Target, a bacterial adenylosuccinate synthetase: MDIDYGTYPFVTSSNCLAGAASAGAGVGPQMLDYVLGIVKAYTTRVGSGPFPTELFDEVGAGLAERGHEFGSVTGRARRCGWFDAAALKRSIQINGISGMCITKLDVMDGVETINICVGYELPDGGKTDILPCGSDAVEACKPIYETMPGWSESTFGVKSYDALPANAKAYLKRIEEVCGAPVAIVSTGPDREETIVLHHPFA

Starting design, an 84-residue minibinder: RRLFLVYAGLVVFRLSLDENRFLEFDIDDDVATVVYLDKRTDEFGVGSIDLDRPRRPPRIDRYPYRNANGPREPTIRGNRVYIR

Structure prediction before any mutation:
Amino acid sequence: MDIDYGTYPFVTSSNCLAGAASAGAGVGPQMLDYVLGIVKAYTTRVGSGPFPTELFDEVGAGLAERGHEFGSVTGRARRCGWFDAAALKRSIQINGISGMCITKLDVMDGVETINICVGYELPDGGKTDILPCGSDAVEACKPIYETMPGWSESTFGVKSYDALPANAKAYLKRIEEVCGAPVAIVSTGPDREETIVLHHPFA
Amino acid sequence: RRLFLVYAGLVVFRLSLDENRFLEFDIDDDVATVVYLDKRTDEFGVGSIDLDRPRRPPRIDRYPYRNANGPREPTIRGNRVYIR
């Protein structure tokens, strides 16, 4: 259940990336708990609603194709866009996320330049690193990007962090820095040995 | 103490670490797989989480930890769990 009880009458769970997990649980994680956030290396959305980093060009189409971003039940294409580190930072703070599991890094292979959203420009020209509440407010803002070089190497099936391309490691490090939580796991393939574990979250 | 997995703003899996020991974790194309030992029943739990349908509860299959040859060891490969 993803009900926003009482304080956000014009915000749905689809427009608030973080609060639904904590509110839906009824009790937020305690200090001794471990919360693993599962996160794609890019952003997707199934439903309608604002999506600040959404892509409508050939880059976005490539993410959808390589990532198989079609709903398995409906066959509808998911909306794809750049990683929104500003929104995820808020989600991490609200939900007490202890570490991230980055998935589908290989979908980013071959993208010439990669953007990370680190904030938003408001309609009045003001800047913020906190996702505004409400669909109208989010629709009215523009993403602020940091641009990074991509990589041409394949990351699929890579078994160790050190074997990742230098630019892929730089991308992951920048995600950690902006979001404020460690990348604990990088999933690069279907088998367990193709999971790069940087911090064991479950010991 | 508890473990939570969060995806798309939803808690998709939770595990009490007082009563369970985490063993294995993997993600294969929209399916997360968690293997744990239930210390009270002496059974493996194998949780399959469909990340494409994150509101659905995980599917939990359970297997004995021991057989005639003693303790067994699970391994995740693709979307399958092998218990040796």
């Amino acid at each position: 259940m993803d009900i926003d009880y009482g304080t956000y009458p014009f915000v749905t769970s689809s427009n608030c990336l973080a609060g639904a997990a904590s509110a839906g649980a009824g009790v937020g994680p305690q200090m001794l708990d471990y919360v693993l956030g599962i996160v794609k290396a890019y952003t997707t959305r199934v439903g309608s609603g604002p999506f600040p980093t959404e892509l409508f060009d050939e880059v976005g189409a490539g993410l959808a194709e390589r990532g198989h971003e079609f709903g398995s039940v409906t066959g509808r294409a998911r909306r794809c866009g750049w990683f929104d580190a500003a929104a995820l930072k808020r989600s991490i703070q609200i939900n007490g996320i202890s570490g991230m599991c980055i998935t589908k890094l290989d979908v980013m292979d071959g993208v010439e330049t990669i953007n990370i959203c680190v904030g938003y420009e408001l309609p009045d020209g003001g800047k913020t690193d906190i996702l505004p509440c409400g669909s109208d407010a989010v629709e009215a803002c523009k993403p602020i990007y940091e641009t990074m070089p991509g990589w041409s190497e394949s990351t699929f099936g890579v078994k160790s962090y050190d074997a990742l391309p230098a630019n892929a490691k730089a991308y992951l490090k920048r995600i950690e820095e902006v979001c404020g939580a460690p990348v604990a796991i990088v999933s690069t393939g279907p088998d367990r040995e193709e999971t790069i574990v940087l911090h064991h979250p479950f010991a | 103490r508890r473990l939570f997995l969060v995806y798309a703003g939803l808690v998709v899996f939770r595990l009490s670490l007082d009563e369970n020991r985490f063993l294995e974790f993997d993600i294969d194309d929209d399916v997360a797989t968690v293997v744990y030992l239930d210390k009270r029943t002496d059974e493996f739990g194998v949780g399959s989480i469909d990340l494409d349908r994150p509101r659905r509860p995980p599917r939990i299959d359970r297997y004995p930890y021991r057989n005639a040859n003693g303790p067994r060891e699970p391994t995740i490969r693709g979307n399958r769990v092998y218990i040796r």

The site centres on target strands bearing the nonpolar residues V35, L36, I38, C101 and I185. Surrounding target loops add V73, F156, P190 and F202, along with the charged D33, R78, K104, D191 and R192. All structures and effects described here come from computational prediction, and none is measured. Swaps are always in the binder, and target residues are marked as such.

Round 1 tests L3R, D52Q and R77M, which together badly hurt predicted binding and change the pose. L3, on the first strand, lies against target Y34 and F202, whereas arginine only grazes target D4. In a loop, Q52 trades a salt bridge to target R78 for a hydrogen bond and loses target S72. Position 77 stays marginal. A charge probably suits the aromatic patch poorly, though no swap is isolated. All are dropped.

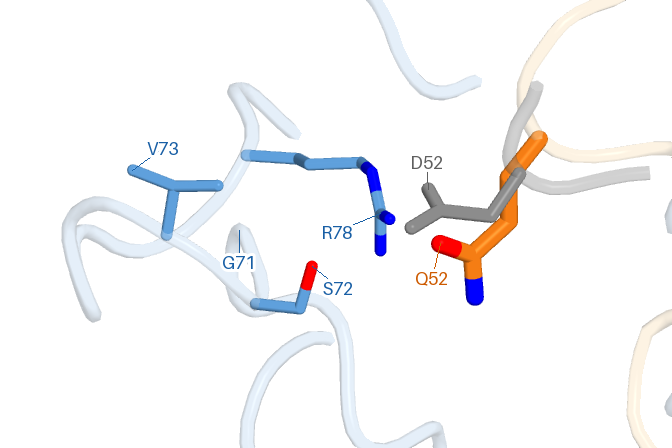
D52Q, with the old side chain in gray, the new one in orange, and target S72, V73 and R78 in blue. Each close-up shows one of several predicted models, with close polar atoms joined by dashes; some don't hold up in repeat predictions, and the text doesn't count them.

With I27N, D28N and R77M in round 2, the binder is predicted to grip worse than the starting design. On the third strand, N27 keeps the backbone hydrogen bond to target S187 but loses target I38. N28 still meets target P190, and M77 rests against target D191. A polar amide in a nonpolar spot at 27 is a plausible cause. The starting design stays.

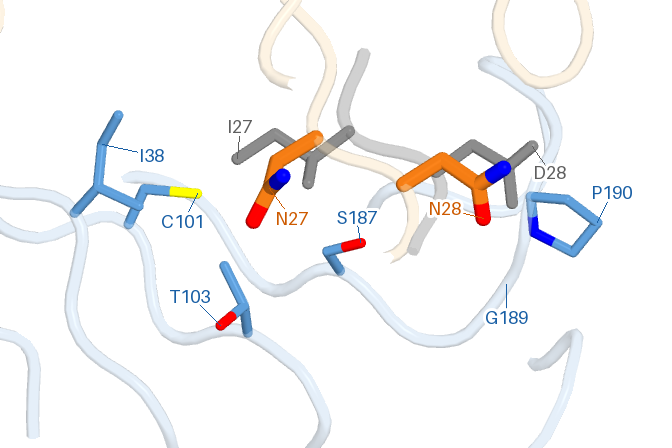
I27N and D28N beside target I38, T103, S187 and P190.

In round 3, F4I and I27V render the modelled binder stickier. I4 keeps the contacts with target D33 and V35 and the backbone pairing with target Y34 and L36. V27 likewise retains target I38, T103 and S187. Elsewhere, F25 reaches target I38, and R1 and L17 replace F22 against target F202. Beta-branched side chains suit strands, which may help at position 4, but the unchanged local contacts offer little explanation. Both swaps carry forward.

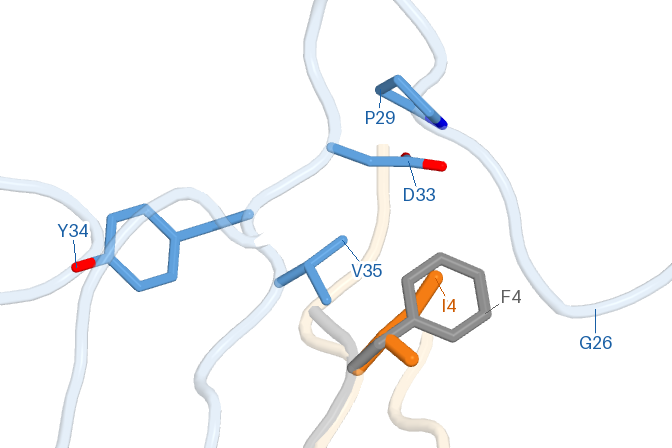
F4I near target D33, Y34 and V35.

With L51V and R53Q in place for round 4, computed binding is weaker than for the best design so far. The shorter V51 hardly reaches target I38, Q53 lets go of target V73, and the pose shifts. This loop appears to need reach at one or both positions. Neither swap is kept.

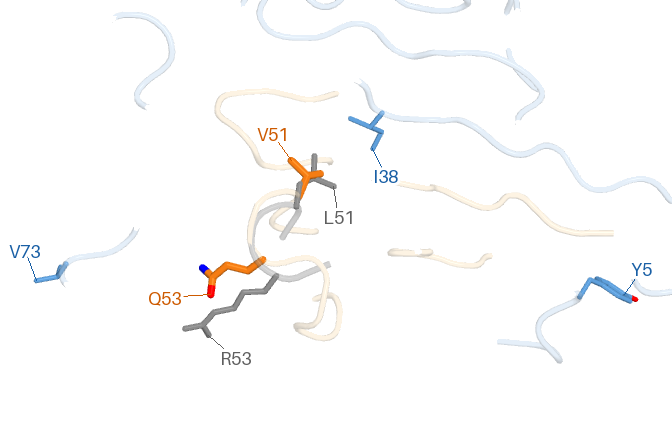
L51V and R53Q with target Y5, I38 and V73.

Round 5 evaluates D52N and R55G, which neither help nor hurt predicted binding. N52 gives up a hydrogen bond to the backbone of target V73 and holds target R78 by a hydrogen bond in place of a salt bridge. G55 loses only glancing contacts with target I3 and Y5. The charge at 52 seems dispensable here. The best design so far is unchanged.

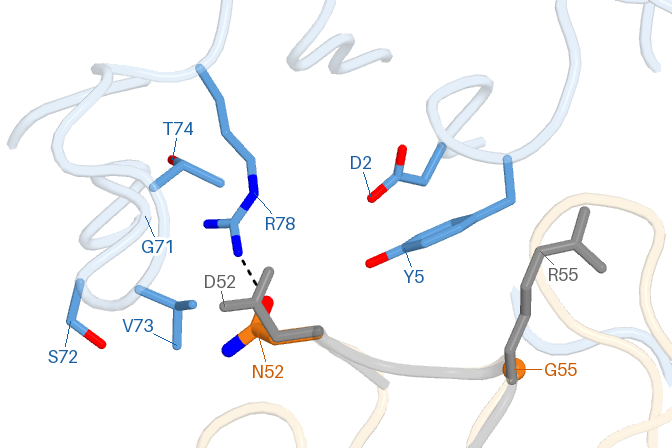
D52N and R55G near target Y5, V73 and R78.

With L3R and F25R in round 6, the expected grip is far worse. Beforehand, L3 touches target F202, and F25 nestles among target L36, I38, C101 and I185. Afterwards, the binder cannot be placed reliably, so the new contacts are unknown. Burying charges against these nonpolar surfaces is probably costly, but the loss cannot be divided between the swaps. Both are discarded.

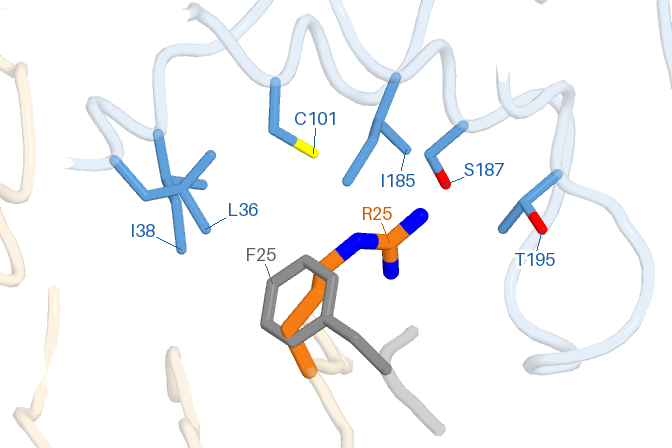
F25R among target L36, I38, C101 and I185.

In round 7, A32I and D50V make the binder less sticky in the prediction. I32 leans more fully on target I38, and V50 finds target V73. However, L5 loses target I38, R1 loses target F202, and D30 approaches the like-charged target E69 while gaining a salt bridge to target K40. The added contacts may come at the expense of an existing fit. The pair is set aside.

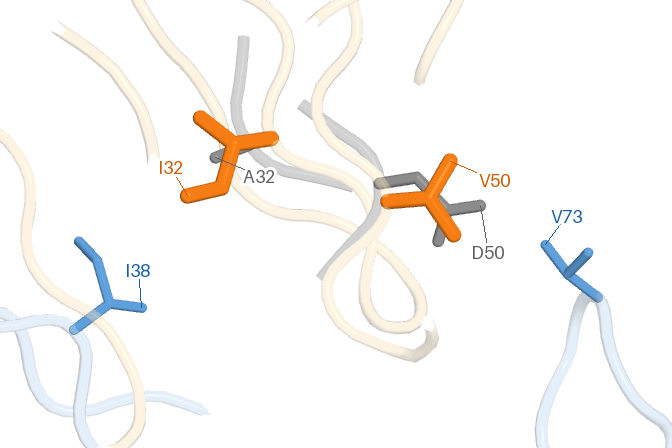
A32I and D50V with target I38 and V73.

With A8L and I76L in place for round 8, modelled binding is about the same as for the best design so far. Loop residue 8 moves from target Y5 to target M1 and D2. Residue 76 pairs with target R192 through its backbone, which leucine can do just as isoleucine does. Neither swap is adopted.

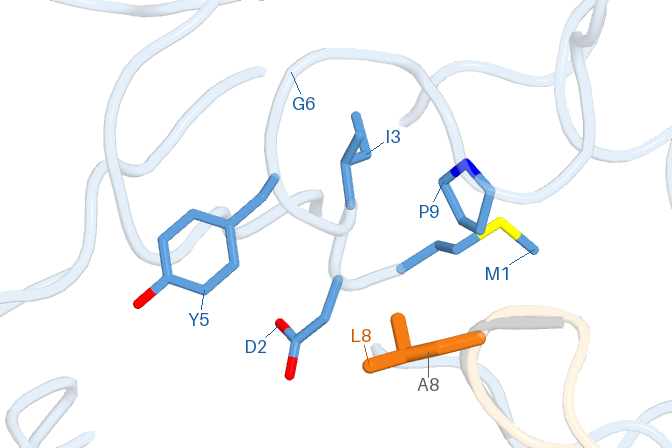
A8L near target M1, D2 and Y5.

Round 9 tests A8T and D26N, which leave predicted binding about level. T8 leaves target Y5 and skims target D4 and T7. N26 keeps a hydrogen bond to target T195 and exchanges the one to target S187 for one to the backbone of target P190. This looks like an even trade of polar contacts, and the swaps are not retained.

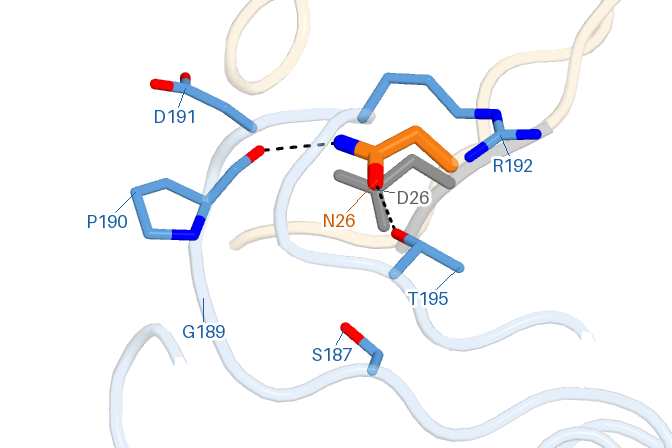
D26N beside target S187, P190 and T195.

With R1I and F25W in round 10, the computed grip is far worse. I1 only brushes target L32 and F202, where arginine makes fuller contact. W25 meets the same nonpolar residues as phenylalanine and adds a backbone hydrogen bond to target R192, while D30 again nears target E69 and K40. These contacts do not readily explain so large a loss. The bigger ring may fit awkwardly, but R1I could contribute. Both are dropped.

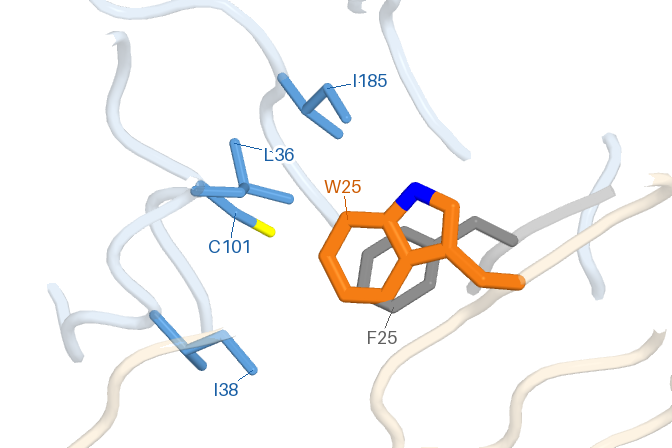
F25W with target L36, I38, C101 and I185.

In round 11, R1Q and L17F leave the modelled binder no more or less sticky. Q1 moves from target L32 and F202 to target M31. F17 keeps leucine's contact with target F202, while L3 loses its own. Arginine at position 1 seems replaceable, which points tentatively to F25W in the previous round. Neither swap carries forward.

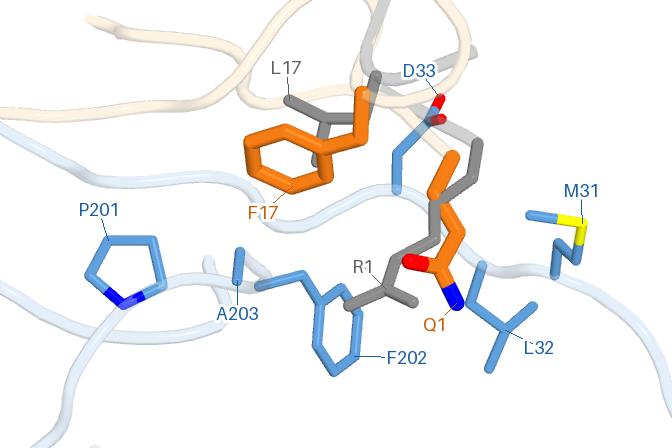
R1Q and L17F near target M31, L32 and F202.

With F25A and R55M in place for round 12, predicted binding is far weaker than for the best design so far. A25 makes no lasting contact with the target, and the pose shifts, although M55 gains a fuller contact with target Y5. A methyl group is probably too small to cover the patch around target L36 and I185. The pair is rejected.

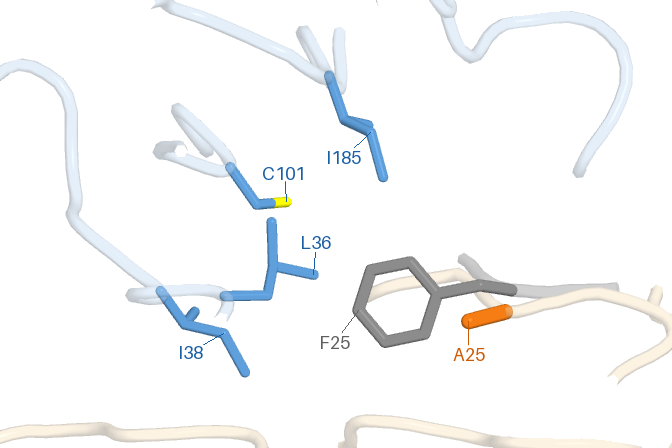
F25A beside target L36, I38, C101 and I185.

Round 13 evaluates A8E, F22L and D28W, which together help predicted binding. Where D28 touches only target P190, the broad indole of W28 spreads across target F156, T188, G189 and P190. Residue 22 moves from target H200 to F202, and E8 leaves target Y5 for a faint contact with target T44. The pose shifts, and F25 loses target I38. The wider coverage by W28 is the likeliest benefit, though it is not tested alone. All three swaps are kept.

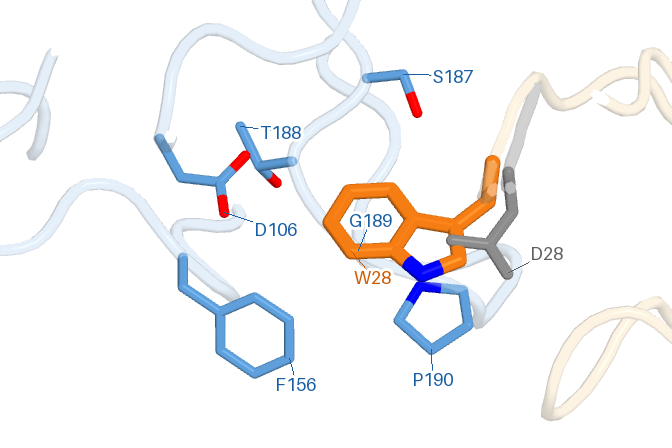
D28W with target F156, T188, G189 and P190.

With D26L and G78F in round 14, the binder is expected to grip better. L26 gives up hydrogen bonds to target S187 and T195 and lies against the ring of target P190. F78 keeps glycine's backbone hydrogen bonds to target P190 and D191 without adding a contact. Leucine may avoid the cost of stripping water from a polar group, but an indirect effect of F78 remains possible. Both join the best design so far.

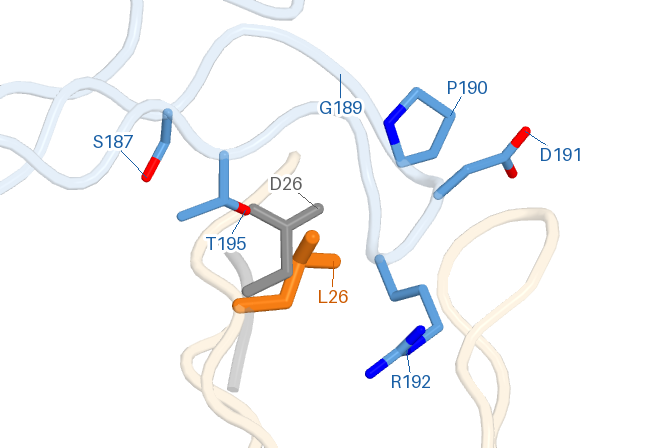
D26L near target S187, P190 and T195.

In round 15, I4T, E8D and R77N leave the binder about as sticky in the prediction. T4 retains the backbone pairing and target V35 but loses target D33. D8 gains a hydrogen bond to target Y5, while N77 forfeits salt bridges to target D191 and E193. The pose shifts, and gains may offset losses. These swaps are not kept.

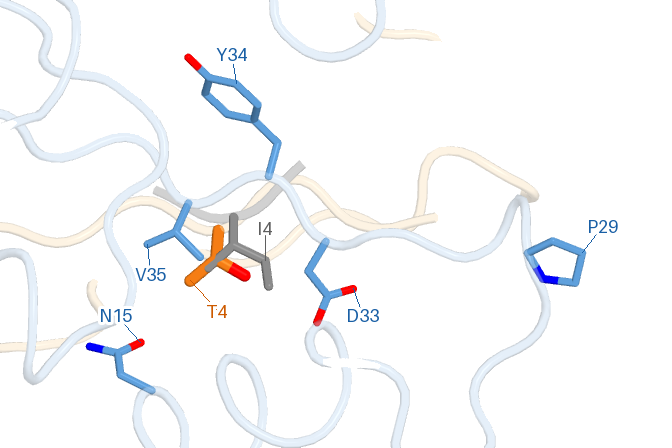
I4T beside target D33, Y34 and V35.

The best design overall comes from round 14 and is predicted to bind far better than the start. It carries F4I, A8E, F22L, D26L, I27V, D28W and G78F.

Final sequence: RRLILVYEGLVVFRLSLDENRLLEFLVWDDVATVVYLDKRTDEFGVGSIDLDRPRRPPRIDRYPYRNANGPREPTIRFNRVYIR

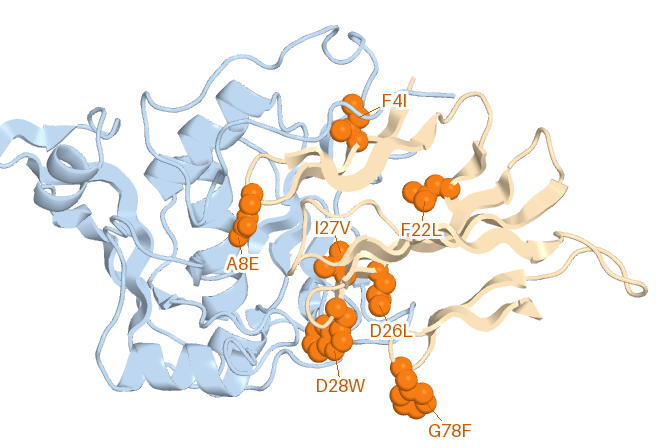
The final complex, with the target in pale blue, the binder in pale orange and side chains that differ from the start as orange spheres.

The predictions favor a binder that pairs its first strand, through the backbones of residues 2, 4 and 6, with target Y34, L36 and I38, and covers the neighbouring nonpolar surface with its third strand. Phenylalanine appears best sized at 25, since variants carrying alanine, tryptophan or arginine all fare far worse, albeit each with another swap. The favored combination also has isoleucine at 4, leucine at 26, valine at 27 and a broad aromatic at 28 reaching target F156 and P190.

Around this core, the predictions favor leucine at 3, the reach of L51 and R53 toward target I38 and V73, and backbone hydrogen bonds from residues 76 and 78 to the target's P190–R192 loop. Position 8 looks tolerant, as does removing the charge at 52 or 77. The changes to avoid are arginine at 3 or 25, a much smaller or larger residue at 25, a polar side chain at 27, and added nonpolar bulk at 32 and 50 together.